The target is a corrinoid adenosyltransferase from Flavobacteriales, possibly a single domain of it.

Target sequence: MRIYTRTGDDGTTSLFGGQRISKDDLRIEAYGTLDELNVCLGALGSHAVVAESSDLSFLRSVQSDVFSWGSHLATTDPKMIQHLPEVPGGRVAEMEAWMDEKNEALEPLTQFLLPGGHLAIADAHACRVVCRRAERRVISLANSTDVPEGLVAYLNRLSDVFFVWSRVLHKALDVPEIPWESTP

Starting nanobody, numbered sequentially like the target: QVQLVESGGGSVQAGGSLRLSCAASGVIFGIILMGWFRQAPGKQREFVAAINVPYGSTYYADSVKGRFTITRDNAKNTMYLQMDSLKPEDTAVYYCNALVRRGSYDNENYWGQGTQVTVSS

Predicted structure:
């Protein structure tokens, strides 16, 4: 059994039902960026400070969501597009509750922060910025076709989750936050 | 090579029921969507039902909504289509389809050989 098929060597890929489209189509870009986000989530979850925390199950639920929403974008069939599931309203509320709980233990933020200081913190920021790019790609796709209702709001809120998570990691790892300071 | 094998087709009178099965084998990468298409004689192949494998969401063509139910047994890697209240218009060859994720930008589509469903009035 061969891993490779060579069917995509002409720059095309398949959708559900056998249709082929360009790998640079807005649909494939949105789908691919969600997949890239999920890879970044996997990297974040591989750090012991995350994997051994009570937050691992929350991270895995986000990975499951992102995988599922990406797969809903893998069709152009009008019957499927007309009936795309909505993002459950409670998912955004769960993210907000998580952030509110974590923020109770964090010092108020009074300055811009530079990303970095530890690889786990960098990976949280990678999740943040890739999530923001996925949001832009989904918005671009939404201009020409239906996308799951609430997906943009989900991604928008999720990027905030990773910012807060980066601060949680600074505290958990005892790594100082790096304020941006202008020189007078 | 991914292989999809349909079973459960046959002949039934209008108002009857059938249950189709599609067993997947040879899957190296994850299946993201599975579903059923059908082709009546002289007609184009049309979408019937699908299931998003990771999430479990189901989709139905308007002509079958409320009468057909798609389910999946993850342990057996098998998808089912329960077809109730069958009509002569449901007569077709039913094909299983799977979309397999090979990477962020690379998916492959696989078809079964088809199973005949015949609904007599």
């Amino acid at each position: 059994m061969r891993i490779y098929t060579r069917t995509g060597d002409d720059g095309t890929t398949s959708l559900f039902g056998g249709q082929r489209i360009s790998k640079d189509d807005l649909r494939i870009e949105a789908y691919g960026t969600l997949d890239e986000l999920n890879v970044c989530l996997g990297a974040l979850g591989s750090h012991a400070v995350v994997a051994e925390s009570s937050d691992l199950s929350f991270l895995r639920s986000v990975q499951s969501d992102v995988f599922s929403w990406g797969s809903h974008l893998a069709t152009t069939d009008p019957k499927m597009i007309q009936h795309l599931p909505e993002v459950p309203g409670g998912r955004v509320a769960e993210m907000e509750a998580w952030m509110d709980e974590k923020n109770e233990a964090l010092e108020p933020l009074t300055q811009f922060l530079l990303p970095g200081g530890h690889l786990a913190i960098a990976d949280a920021h990678a999740c943040r910025v890739v999530c923001r790019r996925a949001e832009r790609r989904v918005i671009s796709l939404a201009n020409s076709t239906d996308v799951p209702e609430g997906l943009v709001a989900y991604l928008n809120r999720l990027s905030d989750v990773f910012f807060v998570w980066s601060r949680v990691l600074h505290k958990a790892l005892d790594v100082p936050e790096i304020p941006w300071e202008s020189t007078p | 090579q991914v292989q999809l094998v349909e079973s459960g087709g046959g002949s039934v009178q209008a108002g009857g029921s059938l249950r189709l099965s599609c067993a997947a084998s040879g899957v190296i990468f994850g299946i993201i969507l599975m579903g059923w298409f059908r082709q009546a004689p002289g007609k184009q192949r049309e979408f019937v039902a699908a299931i998003n494998v990771p999430y479990g969401s189901t989709y139905y063509a308007d002509s079958v909504k409320g009468r057909f139910t798609i389910t999946r047994d993850n342990a057996k890697n098998t998808m089912y289509l329960q077809m109730d209240s069958l009509k002569p218009e449901d007569t077709a060859v039913y094909y299983c389809n799977a979309l397999v994720r090979r990477g962020s930008y690379d998916n492959e589509n696989y078809w079964g050989q088809g199973t005949q469903v015949t609904v007599s009035s």

All structures and outcomes here come from computation, with no assay behind them.

The first mutant combines M34I, S57T and S104D. Binder M34 grazes target F16, S57 brushes target H72 and P85, and S104 sits against target G32 and hydrogen-bonds to target D35. The prediction flags a possible affinity loss, so the starting design remains the running best. No reliable complex emerges. An aspartate facing target D35 could be repelled, though this mutant cannot separate the substitutions.

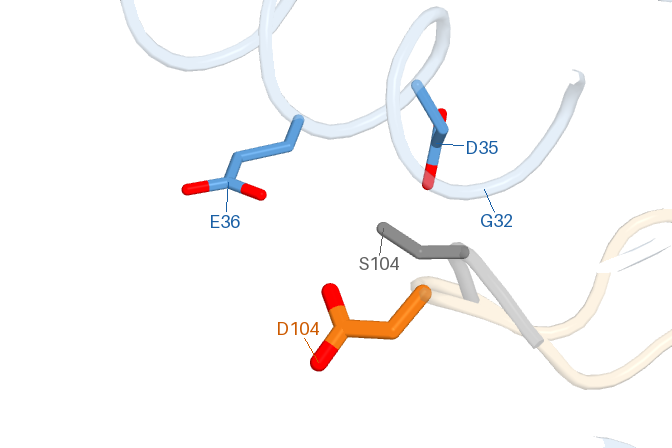
S104D near target G32, D35 and E36, with the old side chain gray, the new one orange and target residues blue. These views use one predicted model apiece and draw its polar contacts as dashes; the text counts only contacts that most of the models share.

Here L33Y, P54G and Y55W are examined. Binder L33 touches target F16, A74 and M80, P54 touches target F67, and Y55 lies against target S68 and W69. Predicted binding is greatly enhanced, and all three are carried forward. Y33 keeps the leucine's partners, adds target T75 and hydrogen-bonds to the backbone of target S71. W55 hydrogen-bonds to the target S68 backbone and reaches P85, while G54 makes only light contact. Larger aromatics probably cover this surface better, perhaps helped by glycine's flexibility, but the credit is shared.

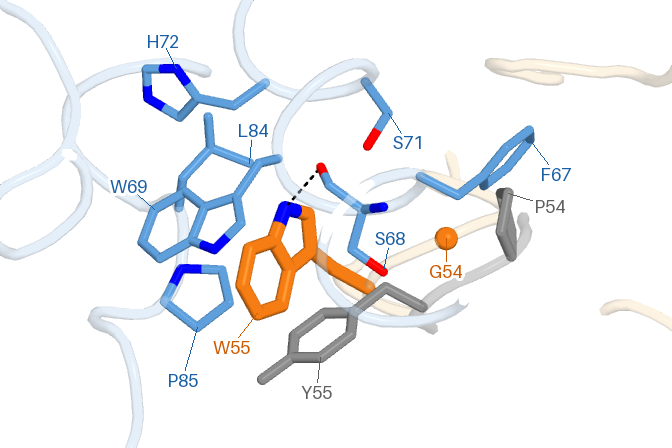
Y55W and P54G with target F67, S68, W69, S71, H72 and P85.

G54H replaces the CDR2 glycine that skims target S68 and S71. Its computed affinity trails that of the running best by a wide margin. The model cannot place the binder with confidence, possibly because an imidazole ring has no room against the target helix.

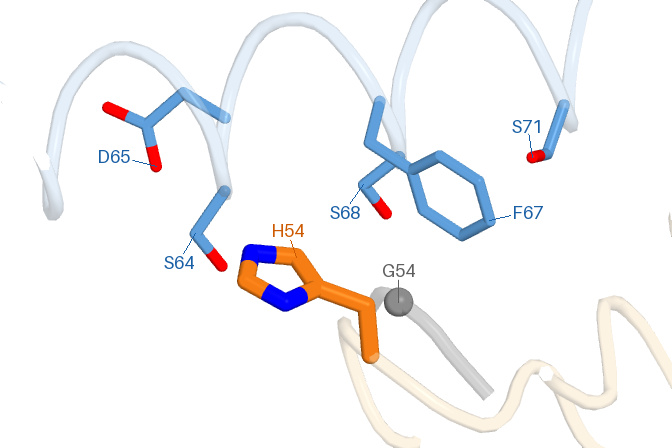
G54H with target D65, F67, S68 and S71.

D106E lengthens a CDR3 residue that forms a salt bridge with target K23. The result is predicted to be a looser binder than the running best. The salt bridge survives, while binder W55 gains a hydrogen bond to target S68 and binder Y33 loses target A74. These shifts do not clearly explain the decline.

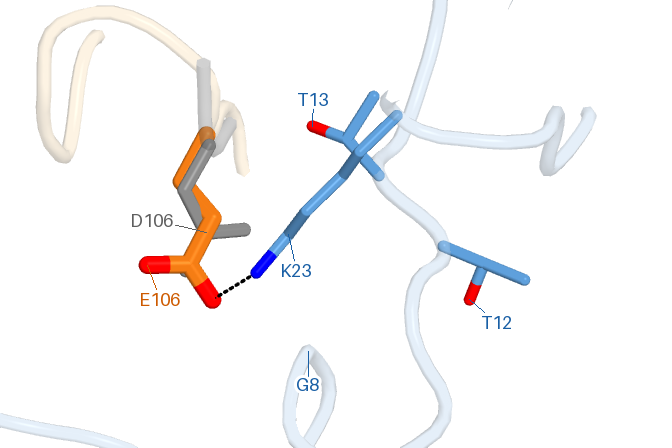
D106E with target T12, T13 and K23.

Y59L, R101D and E108L come together. Binder Y59 rests on target M80 and H83, R101 contacts target Y31 and F67 and pairs with target D35, and E108 hydrogen-bonds to target T7. The calculations indicate that the set strongly disfavors complex formation. No dependable pose results. Reversing the charge opposite target D35 is a plausible cause, as is losing the aromatic ring or the hydrogen bond.

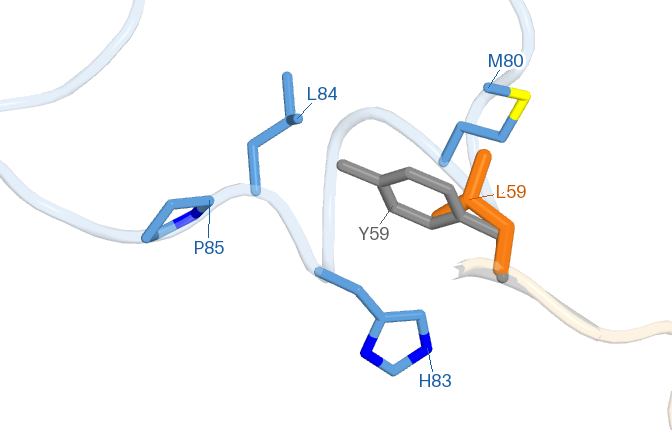
Y59L laid onto the earlier design's pose, with target M80, H83, L84 and P85.

The next mutant carries I32V, G35D and S104N. Binder I32 touches target Y31 and S71, G35 lies just within reach of target F16, and S104 hydrogen-bonds to target D35. The prediction flags a possible large loss of affinity. The docking becomes uncertain. Aspartate may crowd the hydrophobic target F16, and position 104 may prefer a small serine, but neither idea is tested alone.

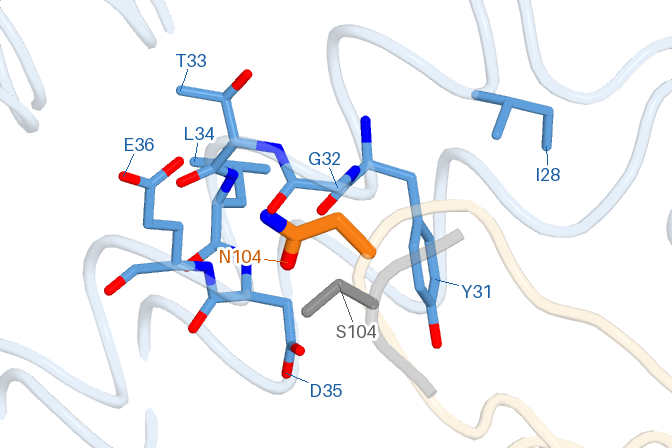
S104N laid onto the earlier design's pose, with target Y31, G32, D35 and E36.

Now G26Q, Y105R and Y110F are examined. Binder G26 and Y110 have faint contacts with target M1 and T5 respectively, and Y105 lies along target I28, E29 and G32. Modelled binding is sharply diminished. With no trustworthy complex to inspect, one guess is that arginine poorly replaces a flat ring on this helix.

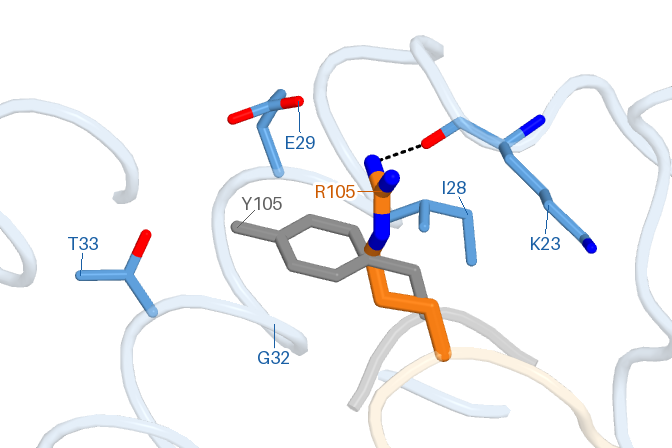
Y105R with target K23, I28, E29 and G32.

S57T returns alone, at a CDR2 serine that only brushes target P85. Its predicted affinity exceeds that of the running best, and it is kept. T57 nestles against both target H72 and P85, suggesting that the added methyl fills a small gap. Elsewhere, binder F47 regains contact with target K79 and binder R101 loses its hydrogen bond to target Y31.

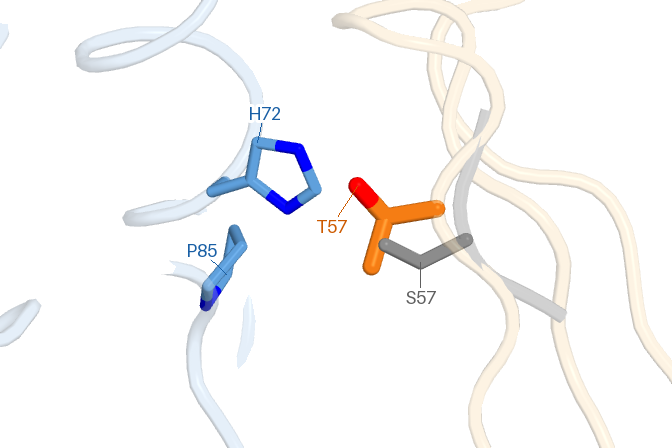
S57T with target H72 and P85.

Under evaluation next are G35W, N107Y and E108Y. Binder G35 grazes target F16, N107 hydrogen-bonds to target T13, S14 and Y31, and E108 does so to target T5 and T7. The mutant is expected to be a far looser binder. The model settles on no convincing arrangement. Bulky rings probably disrupt the close polar pairing of CDR3, and tryptophan may not fit beside target F16.

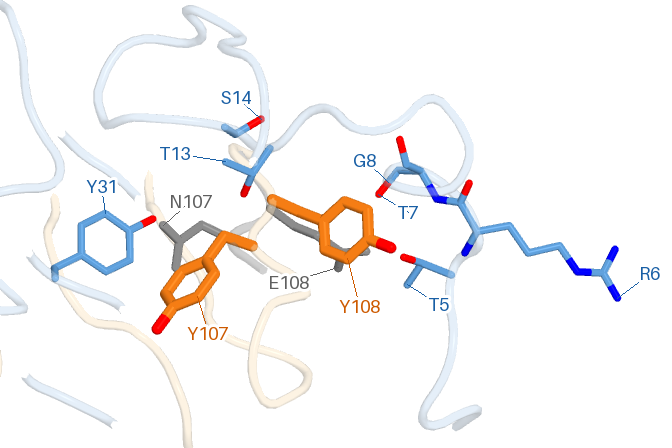
N107Y and E108Y laid onto the earlier design's pose, with target T5, T7, T13, S14 and Y31.

G54D alters the glycine whose backbone now hydrogen-bonds to target H72. The calculations indicate that it heavily disfavors complex formation. As with histidine, the binding mode is unresolved. Both results suggest a tight turn that suits glycine and accommodated the original compact proline, but resists a projecting side chain.

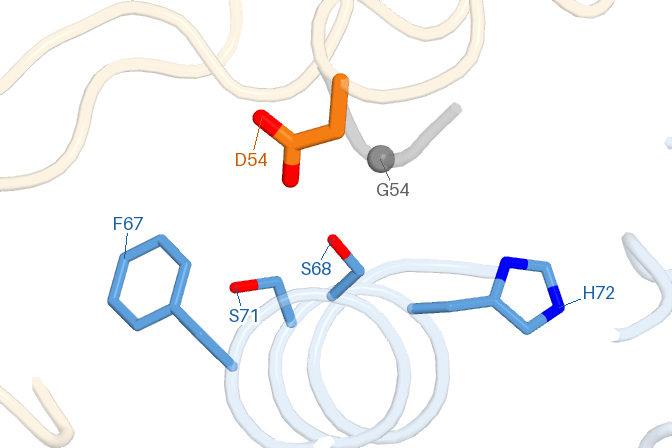
G54D with target F67, S68, S71 and H72.

Y33I, W55Y and R102L are combined. Binder Y33 contacts target F16, H72, A74, T75 and M80, and W55 spreads across target D65, S68, W69, H72, P85, V87 and P88. Binder R102 hydrogen-bonds to target T5 and the I3 backbone. The prediction flags a possible steep drop in affinity. No credible pose remains, which would fit a combined loss of aromatic surface and arginine hydrogen bonds.

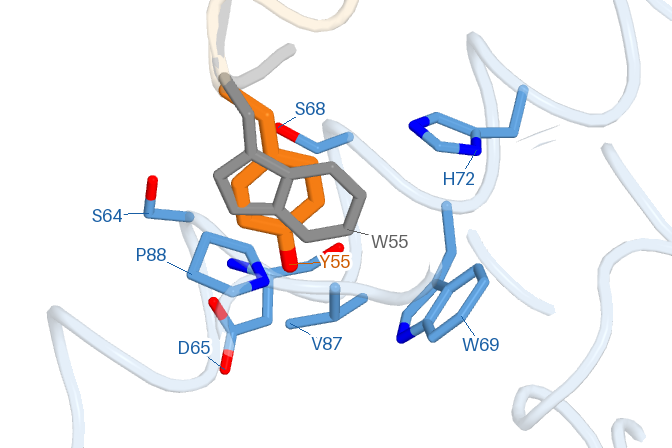
W55Y with target D65, S68, W69, H72, V87 and P88.

Here N109Q is examined, at an asparagine that hydrogen-bonds to the target L15 backbone and touches target G18. Predicted binding is diminished. Q109 bonds instead to the backbone of target G17 and G18, and binder N97 loses its own bond to G17. The longer amide seems to overshoot and displace a neighbor.

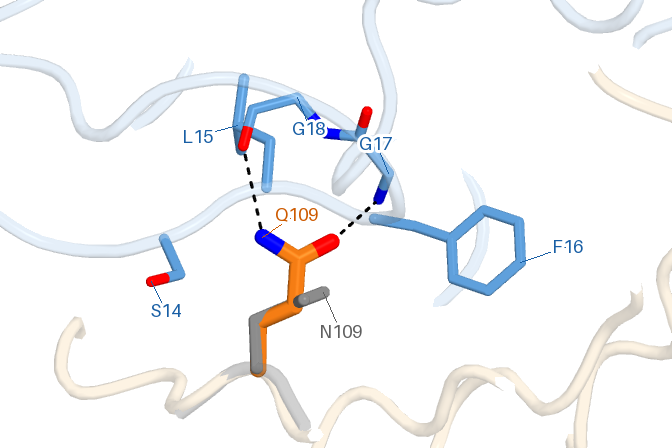
N109Q with target L15, F16, G17 and G18.

Another mutant joins Y33W, L99V and Y105S. Binder Y33 sits among target F16, H72, A74, T75 and M80, L99 covers target S14 through F16, and Y105 meets target I28, Y31 and G32. The computed affinity falls far short of the running best. W33 keeps target F16 and H72 and bonds to the S71 backbone, but loses A74, T75 and M80. V99 reaches only target F16, and S105 moves to target T13 and K23. Poorer packing at any of these sites could be responsible.

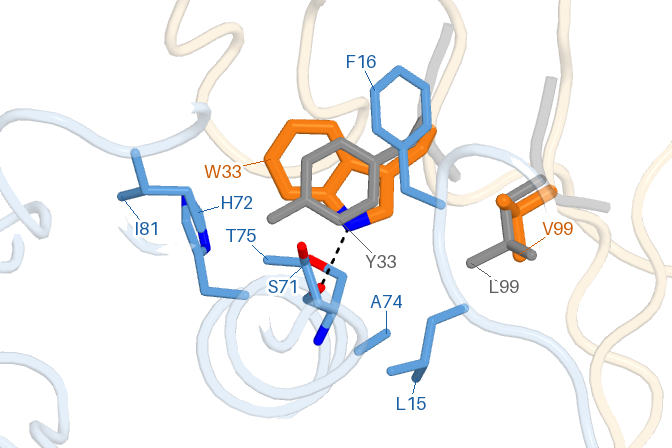
Y33W and L99V with target L15, F16, S71, H72, A74 and T75.

M34I is evaluated alone, at a methionine in marginal contact with target F16. The result is predicted to be a tighter binder than the running best, and it is carried forward. I34 is just as marginal, so direct contact does not explain the gain. Binder D62 gains a hydrogen bond to target H83 and binder R102 engages target M1 and R2, while some contacts elsewhere fade, hinting at a subtle repositioning. Since M34I and S57T each help in later backgrounds, S104D becomes the likeliest liability in the first mutant.

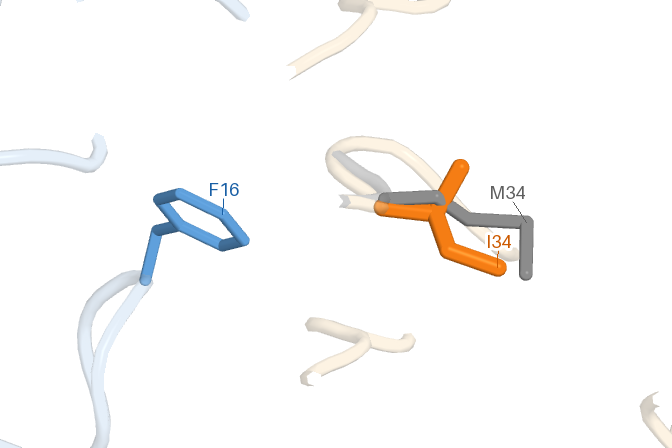
M34I with target F16.

L99V, V100A and Y105E follow. Binder L99 lies over target S14 through F16, V100 has no consistent partner, and Y105 now touches target D35 and F67. The calculations indicate that the set markedly disfavors complex formation. The binder's placement is uncertain. Valine may again be too short, and glutamate would bring negative charge near target D35.

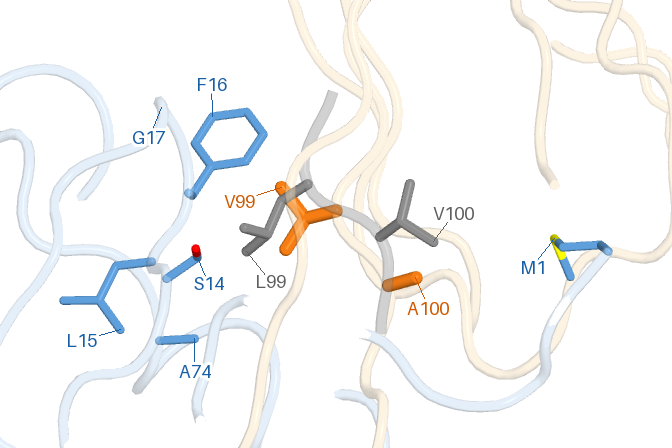
L99V and V100A with target S14, L15, F16 and G17.

Y33N, Y59W and R102Y are tried together. Binder Y33 holds its site between target F16 and M80, Y59 hydrogen-bonds to target H72 and touches M80, H83 and L84, and R102 grips target M1, R2, I3 and T5. The prediction flags a possible major affinity loss. N33 retains just target F16 and T75, W59 shifts to target F16, I81 and P85, and Y102 loses target M1 and R2. Binder E46 also loses its salt bridge to target K79, and binder F47 leaves target F16 and D77, so the whole face appears to slip.

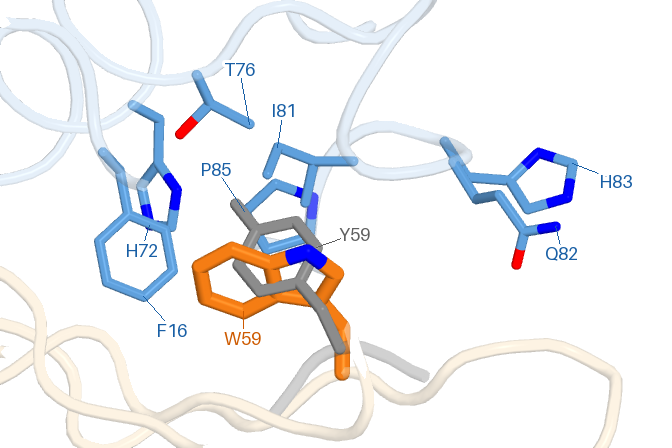
Y59W with target F16, H72, I81, H83 and P85.

The overall best carries L33Y, M34I, P54G, Y55W and S57T. It has a confidently modelled interface and is predicted to bind far better than the start.

Final nanobody: QVQLVESGGGSVQAGGSLRLSCAASGVIFGIIYIGWFRQAPGKQREFVAAINVGWGTTYYADSVKGRFTITRDNAKNTMYLQMDSLKPEDTAVYYCNALVRRGSYDNENYWGQGTQVTVSS

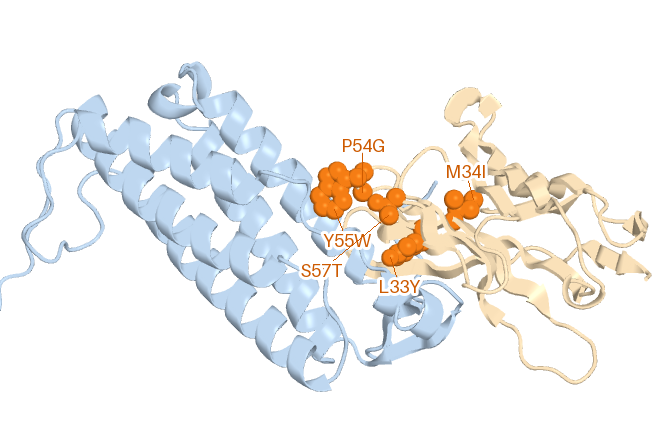
The whole final complex, with the target pale blue, the binder pale orange and side chains that differ from the start as orange spheres.

The predictions favor a binder that surrounds target F16 with hydrophobic side chains, here Y33, F37, F47 and L99. Along the target surface from S68 to P88, they favor tryptophan at binder position 55, threonine at 57, tyrosine at 59 and glycine at 54. Isoleucine at 34 appears to help indirectly. In CDR3 they favor the existing polar residues: R102 at the target's N-terminus, D106 at target K23, N107 and N109 along target T13 to L15, and E108 at target T5 and T7.

The clearest things to avoid are histidine or aspartate at binder position 54 and longer side chains at 106 or 109. With less certainty, because the evidence comes from combined substitutions, the predictions also discourage acidic residues facing target D35, a side chain at binder position 35, shortening binder L99, and replacing the binder tyrosines at 33, 59 and 105.